# Side-chain replacements in a nanobody modelled against a HEPN domain protein

Target sequence: MRDRLRVVDRSLKDATVTAISDDLRFQTAYEAALQLATIVLAAAGYRSTAQRGHHWVAFEALAEILGPDHREVADYLQQAKDKRHRSHYDAVGEIAESEVKELVVEVRKLKSTVLGWLRQRYPRLAP

Starting nanobody sequence: EVQLVESGGGVVQPGGSLRLSCVASRIDFSEDGFAWYRQTPGNQRDWLATIRVGGYTNYADSVKGRFTVSRDNAKNTVYLQMNSLRPEDTALYYCRDKLDDYWGQGTLVTVSS

The target is a SAV-6107-like HEPN domain-containing protein, or possibly one domain of it, from an unclassified member of Candidatus Rokubacteria. The binder is a nanobody of 113 residues. Numbering runs sequentially along each chain and follows no antibody scheme.

The site is mostly helical and rich in charge. One stretch of the target contributes Glu72, Asp75, Tyr76 and Gln79, and another runs from Ser98 through Glu102 and Glu106 to Lys109. The nanobody meets it with all three complementarity-determining loops (CDRs) and framework residue Trp47.

All structures and outcomes here are computational predictions, and none comes from an experiment. Each variant carries one replacement in the nanobody and is compared with the parent sequence, the best design up to that point.

1. Asparagine in place of Asp101, in CDR3, underperforms in silico. The aspartate forms a salt bridge with target Lys109, whereas the similarly sized but neutral amide only grazes it. A hydrogen bond from binder Thr50 to target Glu72 also disappears. The negative charge appears to matter, and the starting sequence remains the parent.

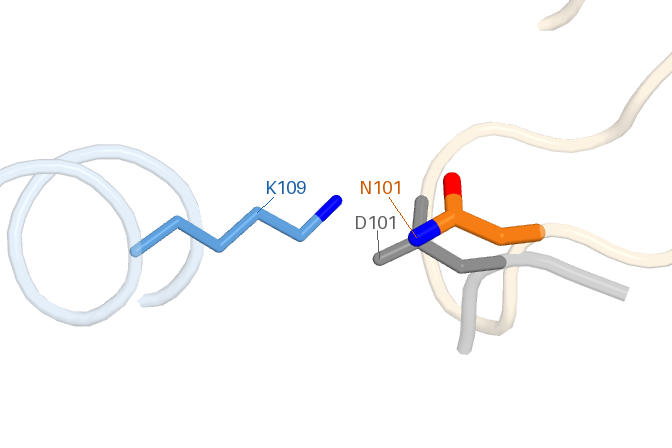
Asparagine replaces binder Asp101 near target Lys109, with the old side chain in gray, the new one in orange and the target in blue. In every panel, a dashed line is a polar contact in that particular model; a bond that most other predictions lack is treated as absent in the text.

2. Proline in place of Leu99, in CDR3, is predicted to be strongly deleterious. The leucine lies against target Lys101 and Val105, and without it no reliable complex emerges. Proline has less nonpolar reach and constrains the backbone, either of which could be responsible.

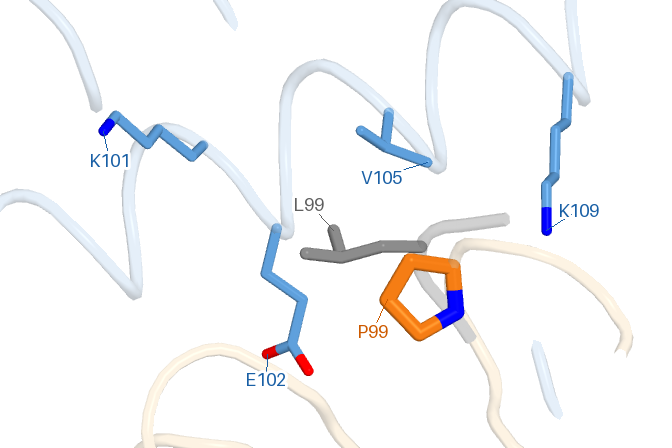
Proline replaces binder Leu99, shown with target Lys101, Glu102, Val105 and Lys109.

3. Serine in place of Gly54, in CDR2, gives a better predicted binder. Glycine hardly reaches target Glu99, but serine rests against it, and the neighbouring binder Val53 now does too. A small side chain seems to fill spare room at this edge of the site. The variant becomes the parent sequence.

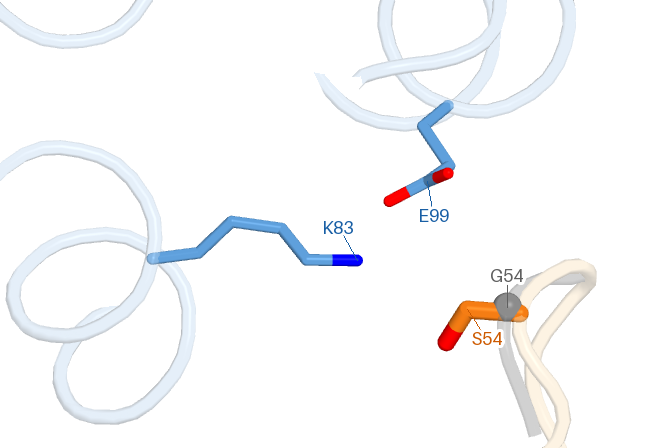
Serine replaces binder Gly54, shown with target Lys83 and Glu99.

4. With glycine in place of Asp101, the modelled interaction gets weaker. The salt bridge to target Lys109 goes, and glycine makes no lasting contact of its own. Binder Arg52 also loses its salt bridge to target Glu102, so the cost may extend beyond CDR3.

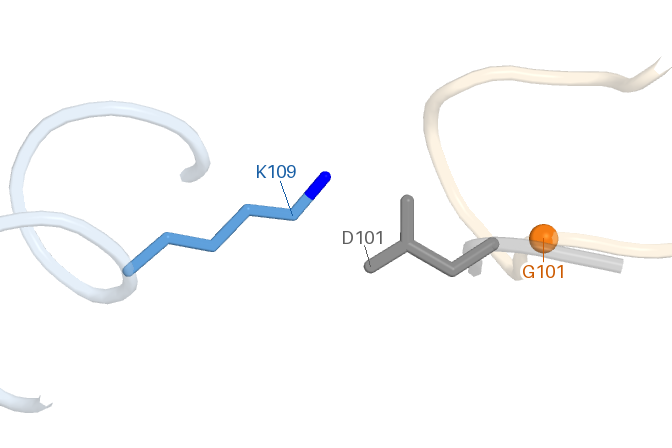
Glycine replaces binder Asp101, shown with target Lys109.

5. The predicted effect of glycine in place of Asn58, in CDR2, is negative. Asparagine hydrogen bonds to target Asp75, which glycine fails to engage. Binder Tyr56 gains contact with target Tyr76, but binder Lys98 loses its salt bridge to target Glu72 and lies near the like charge of target Lys109. The amide may help to hold the wider interface in position.

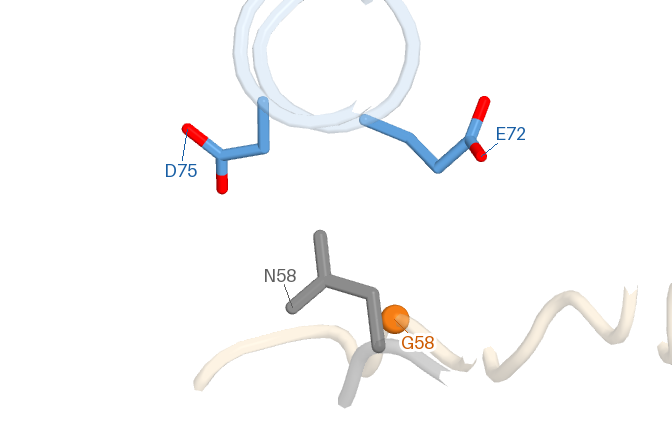
Glycine replaces binder Asn58, shown with target Glu72 and Asp75.

6. Glutamine in place of Asp101 makes a poorer predicted binder. Like asparagine, it trades the salt bridge for a glancing contact with target Lys109. Extra length evidently does not make up for the missing charge.

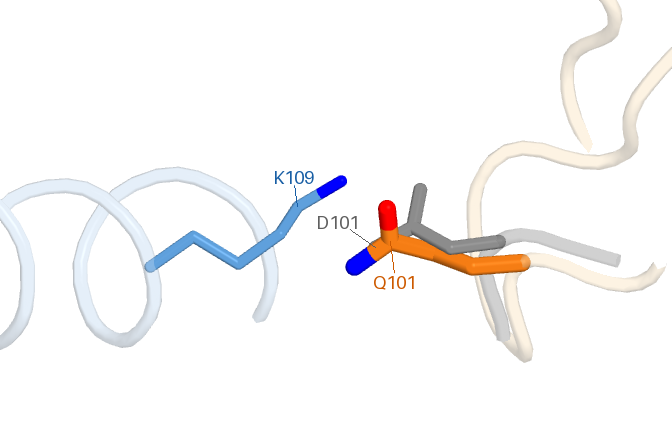
Glutamine replaces binder Asp101, shown with target Lys109.

7. Glycine in place of Tyr56, in CDR2, underperforms by a wide margin in silico. The aromatic ring covers target Gln79, and glycine leaves no persistent contact there. The backbone of binder Thr57 gains a hydrogen bond to that glutamine, but binder Arg52 loses its salt bridge to target Glu102 and binder Asn58 its hydrogen bond to target Asp75. The tyrosine probably supports the loop as well as supplying surface.

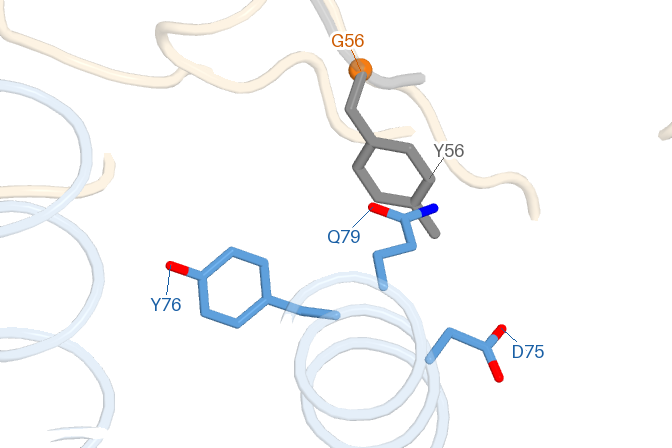
Glycine replaces binder Tyr56, shown with target Asp75, Tyr76 and Gln79.

8. Lysine in place of Gly33, in CDR1, has a large negative predicted effect. The glycine just brushes target Glu102, so a positive charge might seem suitable, yet the variant has no dependable docked structure. Lack of room for a long side chain is a plausible cause.

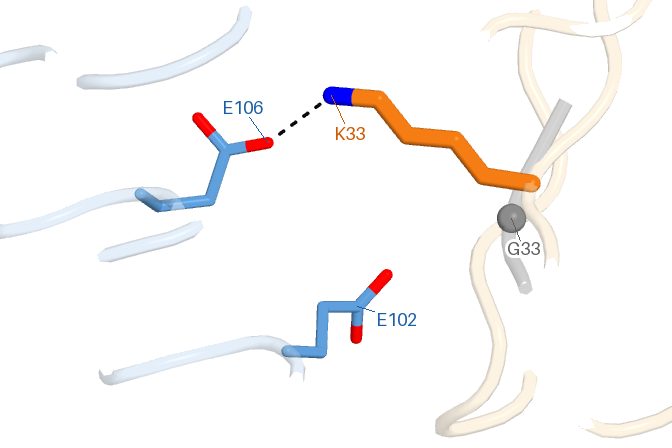
Lysine replaces binder Gly33, shown with target Glu102 and Glu106.

9. With tyrosine in place of Asp101, the modelled interaction gets much weaker. Tyrosine cannot supply the salt bridge to target Lys109, and the nanobody can no longer be placed with confidence. The penalty exceeds that for the amides or glycine, suggesting that bulk compounds the loss of charge.

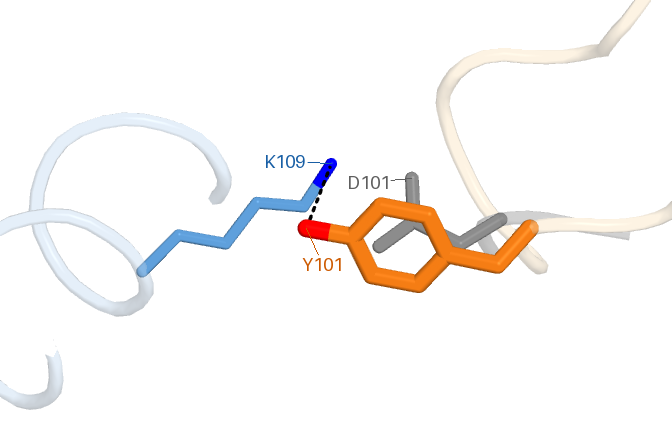
Tyrosine replaces binder Asp101, shown with target Lys109.

10. Serine in place of Thr50, in CDR2, is predicted to be neutral. In this parent the threonine sits against target Glu72, and serine keeps that contact while adding a hydrogen bond. Either small hydroxyl side chain appears to fit. The parent retains threonine.

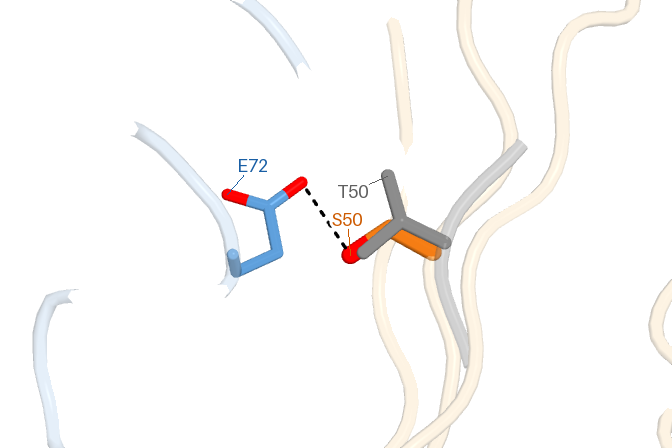
Serine replaces binder Thr50, shown with target Glu72.

11. Glutamine in place of Thr50 yields a far poorer predicted binder. The threonine's contact with target Glu72 gives way to an uncertain binding arrangement. Although glutamine can donate hydrogen bonds, it is probably too long for this space.

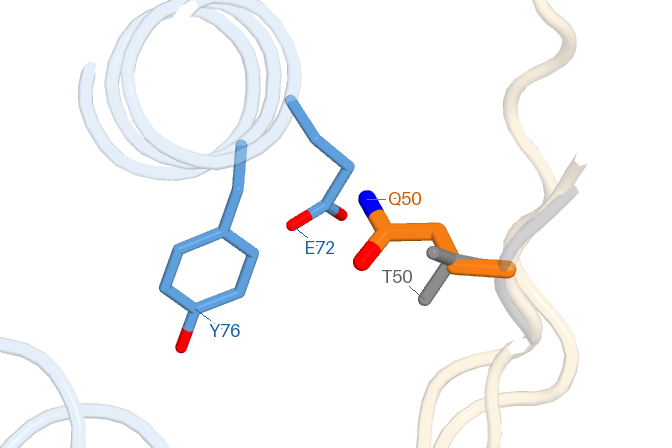
Glutamine replaces binder Thr50 in a variant overlaid on the parent's pose, shown with target Glu72 and Tyr76.

12. Histidine in place of Arg52, in CDR2, is strongly deleterious in the prediction. Arginine forms salt bridges with target Glu72, Glu102 and Glu106, and lies against the last two and target Tyr76. With histidine, no convincing complex forms. This shorter, mostly uncharged side chain may offer neither the charge nor the surface to span both helical stretches.

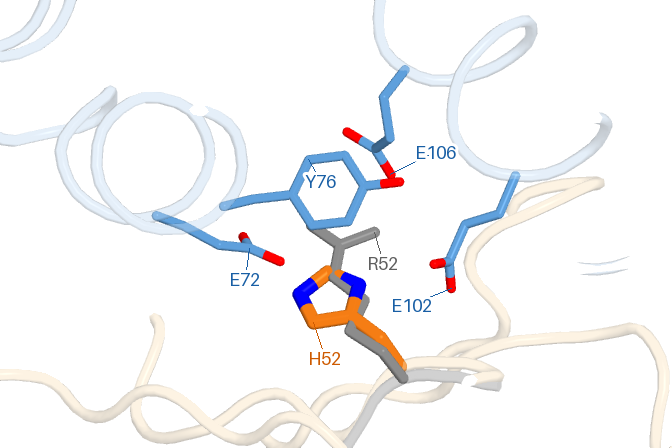
Histidine replaces binder Arg52, shown with target Glu72, Tyr76, Glu102 and Glu106.

13. Glutamate in place of Asp100, in CDR3, outperforms the parent in silico. Neither residue makes sustained contact with the target, so the contacts do not explain the gain. The replacement is carried forward alongside Ser54.

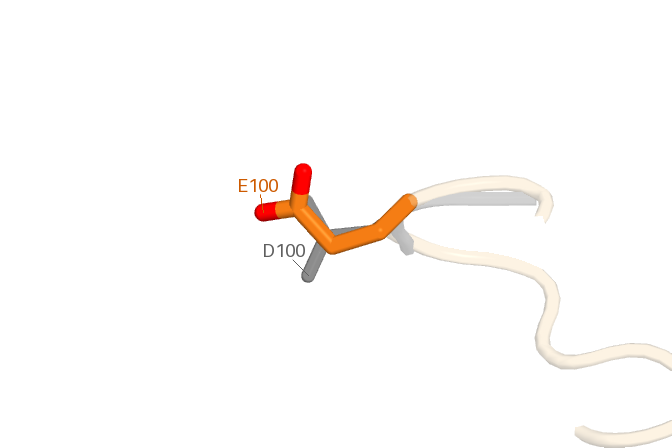
Glutamate replaces binder Asp100, with no target residue near enough to be drawn.

14. Tryptophan in place of Arg52 is predicted to be beneficial. In this parent, arginine forms salt bridges with target Glu72 and Glu106. The indole gives these up and lies across target Glu72, Tyr76, Glu102 and Glu106. Binder Thr50 gains a hydrogen bond to target Glu72, while binder Asn58 moves its hydrogen bond from target Asp75 to the Glu72 backbone and rests against Asp75. Binder Glu31 loses its salt bridge to target Lys101.

Glutamates have nonpolar methylene groups on which a ring can lie. Taken with histidine, the result suggests that size and coverage matter here and that positive charge is dispensable. Tryptophan joins the parent sequence.

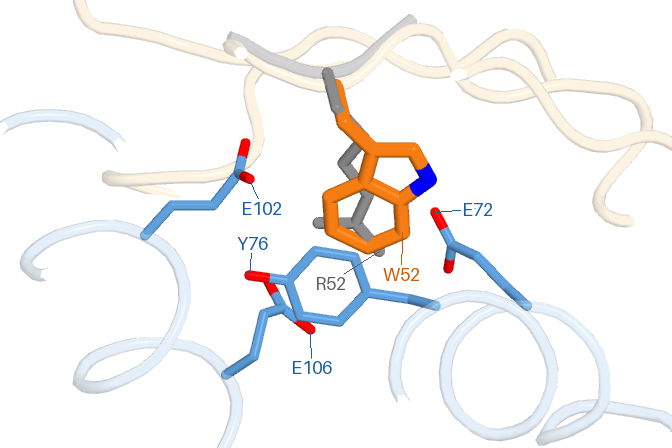
Tryptophan replaces binder Arg52, shown with target Glu72, Tyr76, Glu102 and Glu106.

15. Arginine in place of Ala35, in CDR1, makes the modelled interaction much weaker. Alanine scarcely meets target Glu72, whereas arginine presses against it and forms a salt bridge, and binder Tyr56 gains contact with target Asp75 and Tyr76. However, binder Lys98 loses its own salt bridge to that glutamate, binder Asn58 its packing on target Asp75, and binder Leu99 its contact with target Lys101. The new ion pair seems to displace a more favorable arrangement.

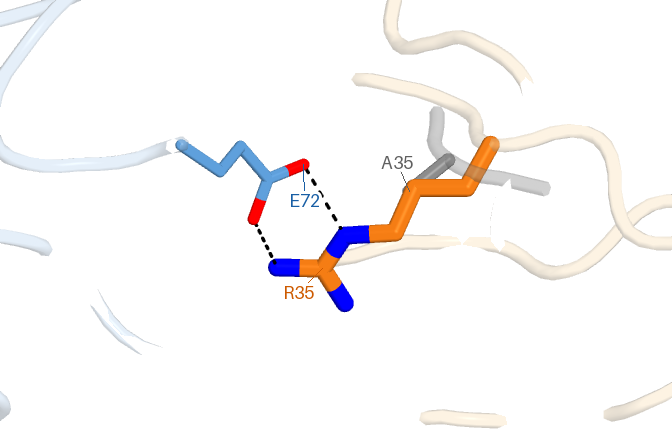
Arginine replaces binder Ala35, shown with target Glu72.

16. Asparagine in place of Glu31, in CDR1, leaves predicted binding essentially unchanged. The glutamate now only skims target Ser98. Asparagine sits more closely against it, while binder Asp46 comes near the like charge of target Asp69. The effects may cancel or may both be minor, and the parent keeps glutamate.

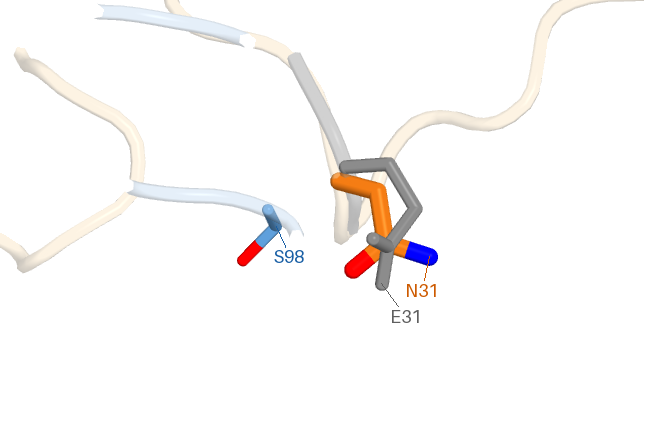
Asparagine replaces binder Glu31, shown with target Ser98.

17. The predicted effect of asparagine in place of Thr50 is strongly negative. The hydrogen bond to target Glu72 survives, but both position 50 and binder Trp52 lose their packing against that residue. Together with serine and glutamine, this suggests that a compact hydroxyl fits where a larger amide disturbs the packing.

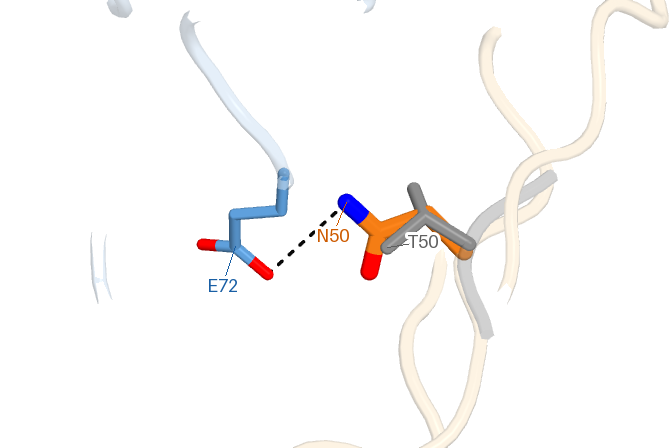
Asparagine replaces binder Thr50, shown with target Glu72.

18. Tyrosine in place of Asn58 greatly underperforms in silico. The ring contacts target Asp75 and Tyr76 but forfeits the hydrogen bond to the backbone of target Glu72. Binder Glu31 regains its salt bridge to target Lys101, while binder Lys98 loses one to target Glu106. Since glycine also fares poorly, this position appears to suit a modest side chain with a well-placed polar group.

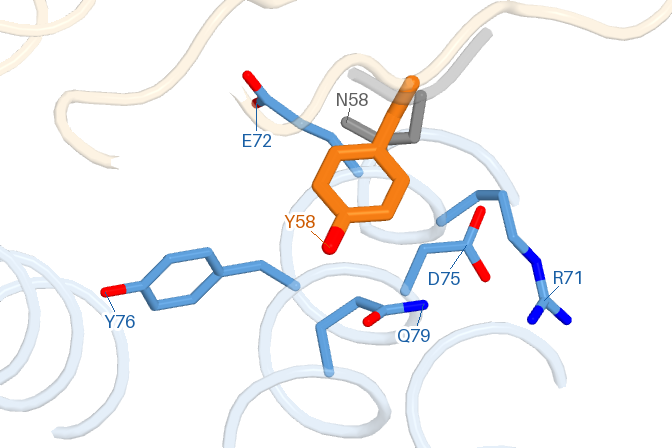
Tyrosine replaces binder Asn58, shown with target Arg71, Glu72, Asp75, Tyr76 and Gln79.

19. Arginine in place of Lys98, in CDR3, performs about as well as the parent in silico. Both form salt bridges with target Glu72 and Glu106, and both make a backbone hydrogen bond to target Lys109 while lying near its like charge. Binder Val53 loses contact with target Glu99. Either long cation seems adequate, and lysine stays.

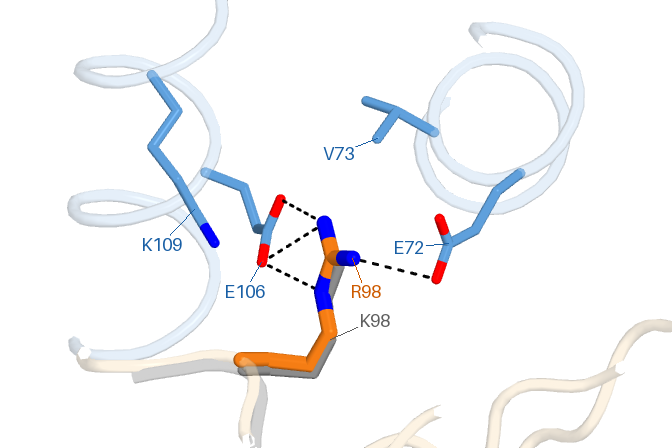
Arginine replaces binder Lys98, shown with target Glu72, Val73, Glu106 and Lys109.

The best design overall is variant 14, with tryptophan in place of Arg52, serine in place of Gly54 and glutamate in place of Asp100. It is a far better predicted binder than the starting nanobody, and its interface is modelled with confidence.

Final nanobody sequence: EVQLVESGGGVVQPGGSLRLSCVASRIDFSEDGFAWYRQTPGNQRDWLATIWVSGYTNYADSVKGRFTVSRDNAKNTVYLQMNSLRPEDTALYYCRDKLEDYWGQGTLVTVSS

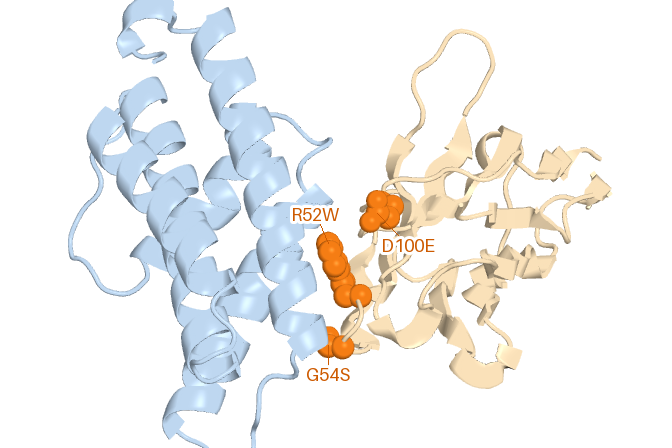
The whole final complex, with the target in pale blue, the binder in pale orange and the side chains that differ from the start as orange spheres.

At the centre of this site, the predictions favor broad packing, with tryptophan at binder position 52 lying across target Glu72, Tyr76, Glu102 and Glu106. Around it, they favor a small hydroxyl at position 50 facing target Glu72, serine at 54 against target Glu99, tyrosine at 56 over target Gln79, and asparagine at 58 bonded to the target Glu72 backbone. Binder Trp47 and Val53 complete this surface, though neither is varied.

In CDR3, the predictions favor lysine or arginine at 98 for target Glu72 and Glu106, leucine at 99 against target Lys101 and Val105, and aspartate at 101 paired with target Lys109. Glutamate is preferred to aspartate at binder position 100, for reasons the contacts do not reveal.

The predictions disfavor long cations at binder positions 33 and 35, amides at 50, histidine at 52, glycine at 56 or 58, tyrosine at 58, proline at 99 and loss of the negative charge at 101. Even on this acidic surface, a new salt bridge or added contact can be a poor trade when it unsettles neighbouring interactions.